Side-chain changes in a minibinder against a Campylobacter avium NifU domain protein

The target is a NifU domain protein, possibly a thioredoxin, from Campylobacter avium; the sequence used may be one domain of it.

Target sequence: MIPFSDEELVEPVKNTLAKQLHILERDGGGLEFLGVKQGVVYVRLTGACKSCVASETTLKHSLQRQLRIDIHPDLSIVNLSGGKDEFERL

Starting binder, 71 residues: SEKEILARFEKIADRFIKENKVEDPRLRANFEMTVKMFAKRLAKEGATEKNLRESEKELLETLEKILEAHQ

Co-folded model of the target and the binder:
Amino acid sequence: MIPFSDEELVEPVKNTLAKQLHILERDGGGLEFLGVKQGVVYVRLTGACKSCVASETTLKHSLQRQLRIDIHPDLSIVNLSGGKDEFERL
Amino acid sequence: SEKEILARFEKIADRFIKENKVEDPRLRANFEMTVKMFAKRLAKEGATEKNLRESEKELLETLEKILEAHQ
């Protein structure tokens, strides 16, 4: 189990995602951090990467691997196309 | 204090790194962050003898889980 609360995970998660964001932006993509709930990191992928299922799946897996390496192996990532409104209804 | 707790948890992590021959810099960086998060949490709760021992146990269990996942 992850020993940290969702609130404690916010800053480490943001730091890991920020490392990847500049690479995504060079390729025309984007990422919006939505939050953490129960060990799941929620994001909204934007730009060139959001419209291709294979690219989205590859990118999700890469971000998840970085989160697990940098923070904790039980973390996972989910893309919520509905953004902040969808996240707040979870 | 948080500085005293941090120093104590850093020694635990340093010993764990040596005993398990952890050389991967990404894994070491994860351990450093993990130690800081545990120390900050315990300092916020207030250190008693009991919750210090429980936090040390939980820290070691977490380091073991992280190491296992990287192998």

The site joins two stretches of the target: an N-terminal loop and helix carrying P3, F4, E8 and P12, and a later helix and loop running from R65 to D74. The binder meets it with helices 2 and 3. All structures and binding effects described here are computational predictions, not measurements. Every change is made in the binder, and each variant is compared with its parent, the best design up to that point.

1. L63F enlarges a helix 3 leucine that has no lasting contact with the target. Should it be adopted, the target is predicted to be held about equally tightly. The phenylalanine also stays clear of the target, which probably explains the indifference, and the parent stands.

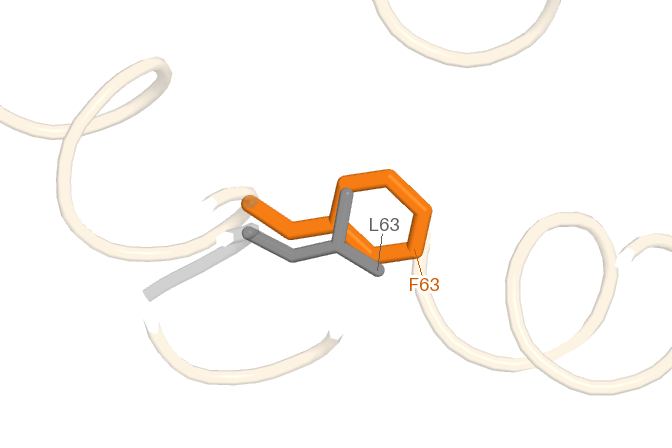
The L63F change, with no target residue near enough to draw; close-ups show the old side chain in gray, the new in orange and target residues in blue. Each close-up shows one of several predicted models, with close polar atoms joined by dashes; the description keeps to bonds found in a majority of the models.

2. N30Y+M37F+E58D alters helices 2 and 3. N30 hydrogen-bonds to the backbone of target I69 and I71, M37 lies against target F4, E8 and P12, and E58 rests on target P3. The variant will presumably bind far more weakly than the parent, and is dropped. It has no reliable modelled placement. Rigid rings may not fit where an amide and a flexible methionine sit, but no single change can be blamed.

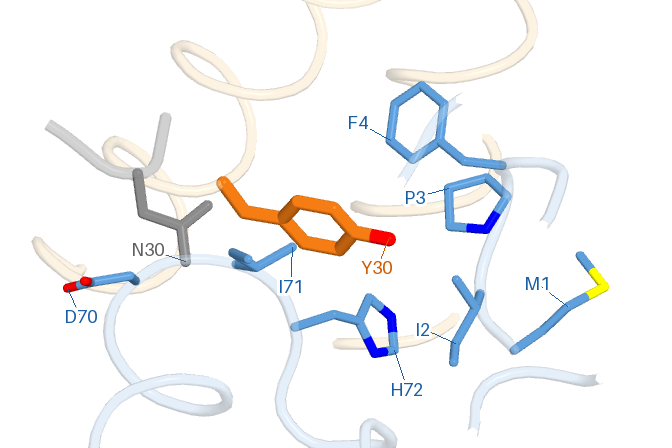
N30Y, with target residues including D70, I71 and H72.

3. A69V adds bulk to a helix 3 alanine that lies against target P73. The variant's predicted binding underperforms the parent's, so alanine stays. No dependable bound arrangement emerges. Valine branches close to the backbone, and may crowd the proline or suit the helix less well.

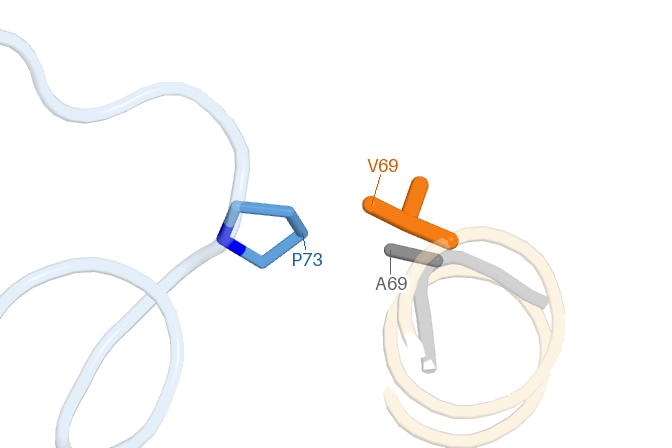
A69V beside target P73.

4. R41Q replaces the helix 2 arginine that hydrogen-bonds to the backbone of target P3. With glutamine in place, the binder is expected to bind much worse, and the change is rejected. The complex becomes uncertain. A shorter, neutral side chain may miss that backbone and would offer no charge to the nearby target E8.

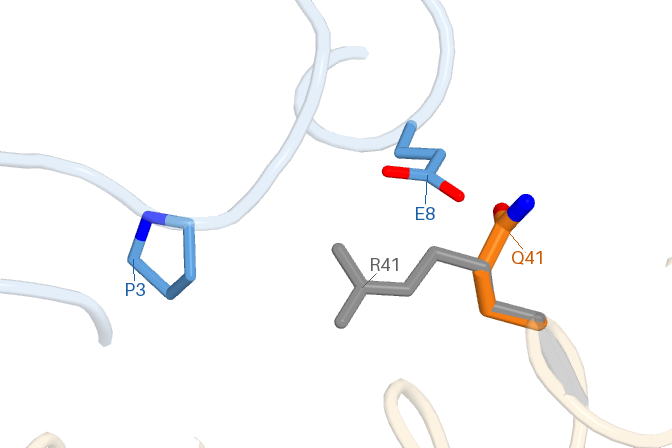
R41Q overlaid on the parent's pose, with target P3 and E8.

5. H70F changes the helix 3 histidine that touches target I69. The model suggests that it leaves affinity higher than before, and the variant becomes the parent. F70 touches the same isoleucine, so the gain probably comes from a nonpolar ring being a better match for an aliphatic side chain.

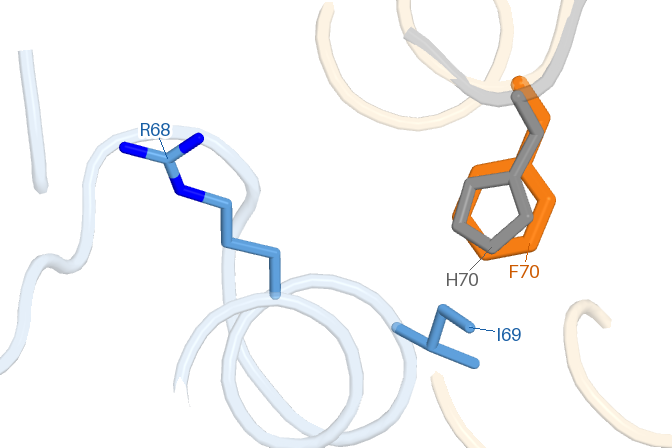
H70F beside target R68 and I69.

6. R41K exchanges the arginine bonded to the target's P3 backbone for lysine. Should it be adopted, the target is predicted to be held more tightly, and it is carried forward. K41 keeps the hydrogen bond and also lies against target E8. Taken with the glutamine result, this suggests that the position needs a long, positive side chain.

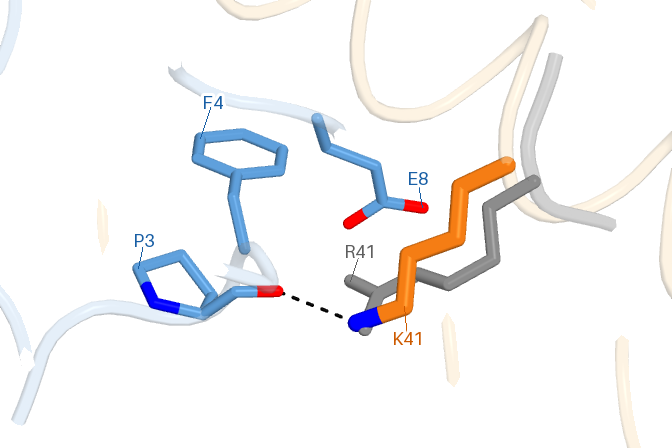
R41K with target P3, F4 and E8.

7. A69V is now made in the parent carrying F70 and K41, where A69 faces target P73. This variant will presumably bind far more weakly than its parent, and is set aside. Again the binder cannot be placed with confidence. The same direction in both backgrounds suggests there is little room beside the proline.

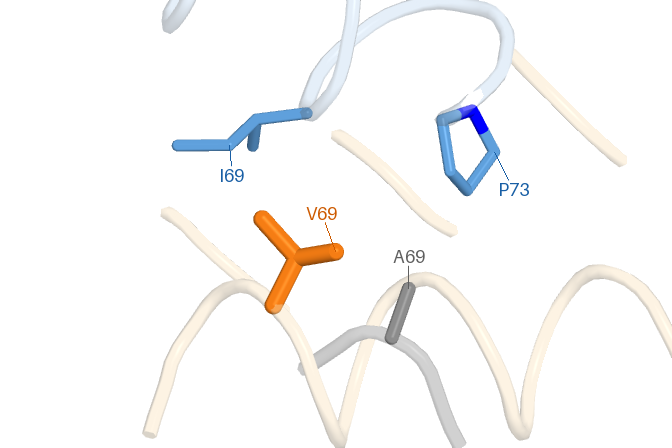
A69V with target I69 and P73.

8. F38H alters the helix 2 phenylalanine that covers target P3 and F4. The variant's computed binding falls far below the parent's, and F38 is retained. No trustworthy complex results. Histidine keeps a ring but is polar, which probably suits a surface of proline and phenylalanine poorly.

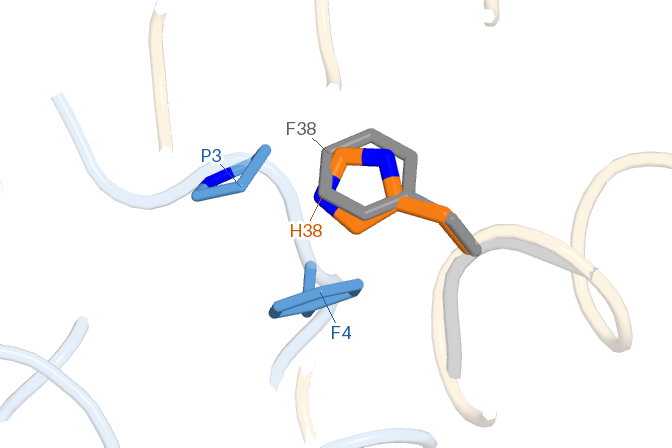
F38H overlaid on the parent's pose, with target P3 and F4.

9. R26D+K40R+S55I+I66T spans helices 2 and 3. R26 touches target I69 and sits near the like-charged target R65, I66 grazes target I71 and P73, and K40 and S55 make no lasting contact. With these changes the binder is expected to bind worse, and none is kept. D26 still touches target I69, R40 brushes target E11, T66 brushes only target P73, and I55 stays clear. Binder K41 gains a salt bridge to target E8, but N30 loses its hydrogen bond to target I71 and E58 leaves target P3. Those losses may outweigh any electrostatic benefit.

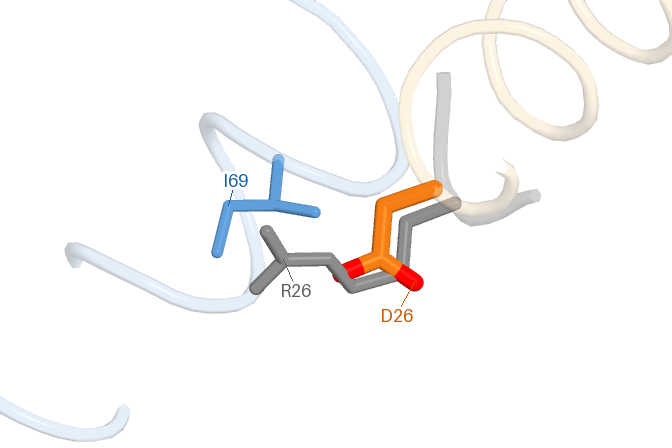
R26D beside target I69.

10. M33L+K41R+L63F changes the helix 2 methionine against target I71, the lysine at target P3 and E8, and the noncontacting L63. The model suggests that affinity ends up higher than before, making this the new parent. L33 keeps the contact with target I71, F63 stays clear, and R41 adds a salt bridge to target E8 while keeping the backbone bond. That bridge or a snugger leucine could be responsible. Neither is isolated, and lysine was earlier favored over arginine when exchanged alone.

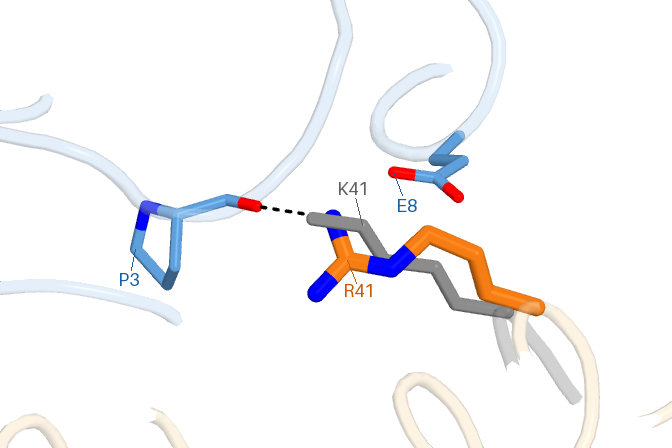
K41R with target P3 and E8.

11. F38L+E58L+L67H changes the ring over target P3 and F4, the glutamate on target P3, and a helix 3 leucine without target contact. Should the set be adopted, the target is predicted to be held about as tightly, so the parent stands. L38 reaches only target F4, L58 lies on target P3, H67 stays clear, and binder K65 gains contact with target P73. A smaller nonpolar residue thus seems tolerable at 38, though its companions may be compensating.

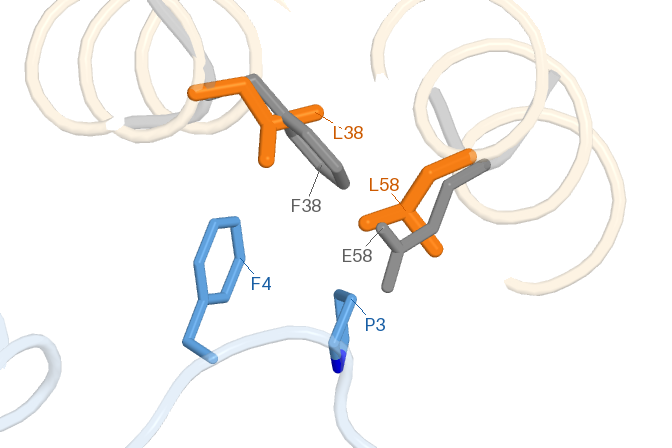
F38L and E58L with target P3 and F4.

12. N30S+L33V+F38Y+I66M acts across the interface. N30 bonds to the backbone of target I69, D70 and I71, L33 touches target I71, F38 covers target P3 and F4, and I66 grazes target I71 and P73. The variant will presumably bind far more weakly and is discarded. Its placement is unresolved. Serine and valine may be too short and tyrosine too large or polar, but these effects cannot be separated.

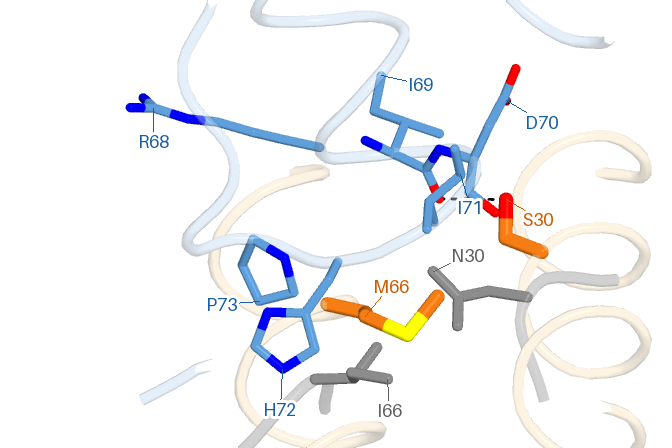
N30S and I66M with target R68 through P73.

13. R26F+L33A+E58N+F70Y replaces R26 and F70, both on target I69, along with L33 on target I71 and E58 on target P3. Its predicted binding falls well short of the parent's, and it is not kept. No convincing bound geometry is found. Alanine could leave a gap over the target's I71, although any of the other changes may contribute.

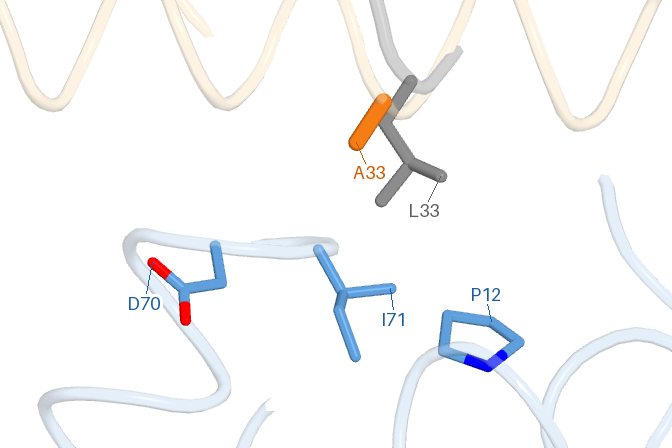
L33A with target P12, D70 and I71.

14. L33V+F38L+E58K+F70R changes the residues covering target I71 (L33), P3 and F4 (F38), P3 again (E58) and I69 (F70). With these in place the binder is expected to bind much worse, and the parent remains. The model cannot settle on a complex. Nonpolar cover probably thins at several points together, and binder R70 would bring positive charge near target R68.

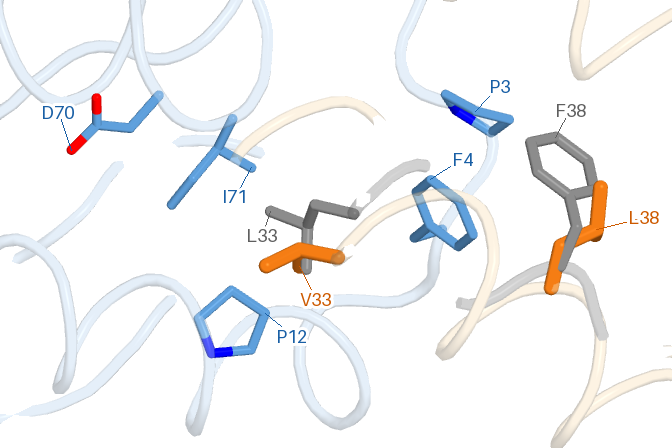
L33V and F38L with target P3, F4, P12, D70 and I71.

15. I66T alone changes the helix 3 isoleucine that grazes target I71 and P73. The model suggests that it leaves affinity about where it was, and it is not adopted. T66 only brushes target P73. The position appears peripheral, so this change is unlikely by itself to explain variant 9.

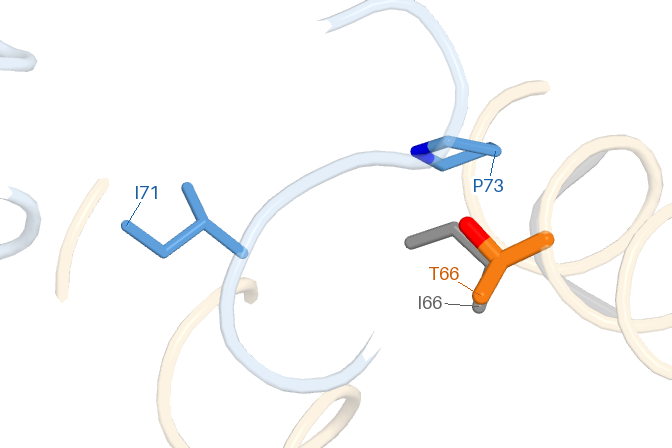
I66T with target I71 and P73.

16. D14N+V22I+E58L+K65R changes noncontacting residues in helix 1 (D14) and a loop (V22), E58 on target P3, and helix 3's K65, which touches target H72 and forms a salt bridge with target D74. Should these be adopted, the target is predicted to be held more tightly, and all are carried forward. N14 and I22 stay clear, L58 rests on target P3, and R65 keeps the bridge while lying against target P73. Leucine plausibly suits proline better than glutamate does, but E58L also appeared in the neutral variant 11, and credit remains shared.

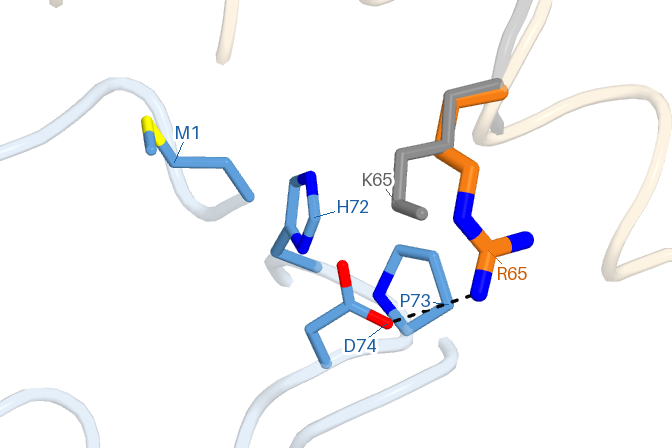
K65R with target M1, H72, P73 and D74.

17. L33E+M37I+F38H+L58F alters the nonpolar core of the interface. L33 touches target P12 and I71, M37 spans target F4, E8, L9 and P12, F38 covers target P3 and F4, and L58 meets target P3. The variant will presumably bind far more weakly and is rejected. It yields no credible pose. F38H was already damaging alone, and burying a glutamate at 33 may add to the cost.

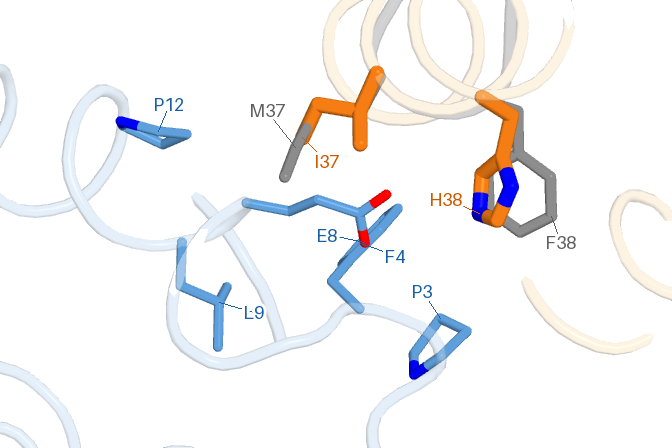
M37I and F38H overlaid on the parent's pose, with target P3, F4, E8, L9 and P12.

18. F38W enlarges the ring over target P3 and F4. The variant's computed binding greatly underperforms the parent's, so phenylalanine stays. Its position on the target is uncertain. Tryptophan is probably too bulky; with the histidine and leucine results, this points to a nonpolar space of limited size.

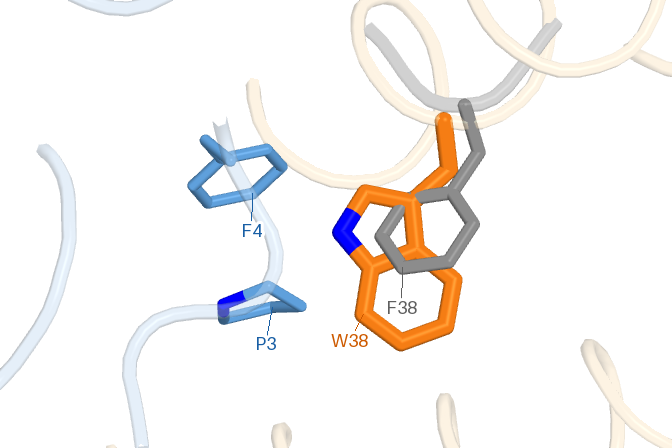
F38W with target P3 and F4.

19. R65E reverses the charge of the binder arginine that lies on target P73 and pairs with target D74. With it in place, the binder is expected to bind about the same, and the parent is kept. E65 sits near the like-charged target D74 but hydrogen-bonds to the backbone of target M1, while binder I66 gains contact with target H72. These contacts may offset the lost bridge, or the bridge may contribute little.

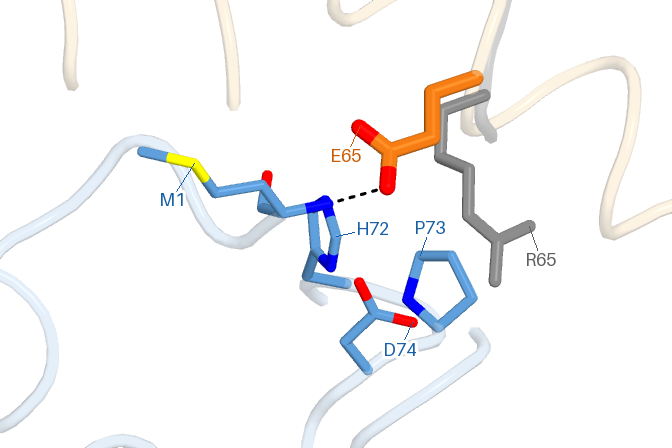
R65E with target M1, H72, P73 and D74.

The best design overall is variant 16, which differs from the start by D14N+V22I+M33L+E58L+L63F+K65R+H70F, with position 41 back at arginine. It is predicted to bind far better than the starting design, through a confidently modelled interface.

Final sequence: SEKEILARFEKIANRFIKENKIEDPRLRANFELTVKMFAKRLAKEGATEKNLRESEKLLLETFERILEAFQ

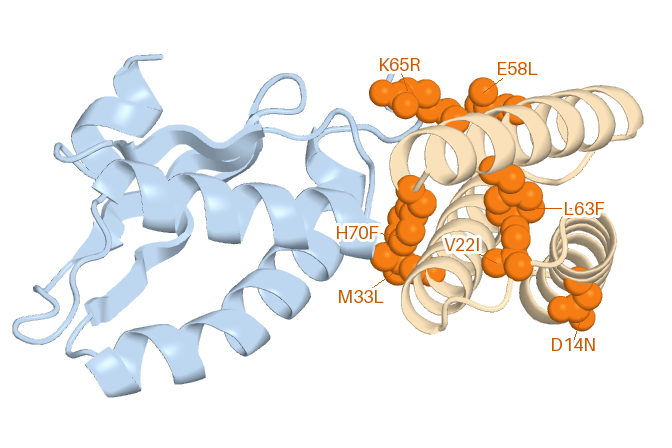
The final complex, with the target in pale blue, the binder in pale orange and side chains that differ from the start as orange spheres.

For this target, the predictions favor closely fitted nonpolar side chains supported by hydrogen bonds to its backbone. The clearest preferences are for phenylalanine at binder position 38 over target P3 and F4, phenylalanine at 70 against target I69, alanine at 69 beside target P73, and lysine or arginine at 41, reaching the target's P3 backbone and E8. The favored design also keeps N30 on the backbone of target I69 to I71, L33 on target P12 and I71, M37 across the target's N-terminal helix, and L58 on target P3, though these positions were varied only in combinations. Binder positions 63, 65 and 66 appear more tolerant, and the salt bridge to target D74 seems dispensable. The predictions argue against a polar or oversized ring at 38, valine at 69 and glutamine at 41, and more tentatively against shortening or charging 33 or replacing the asparagine at 30.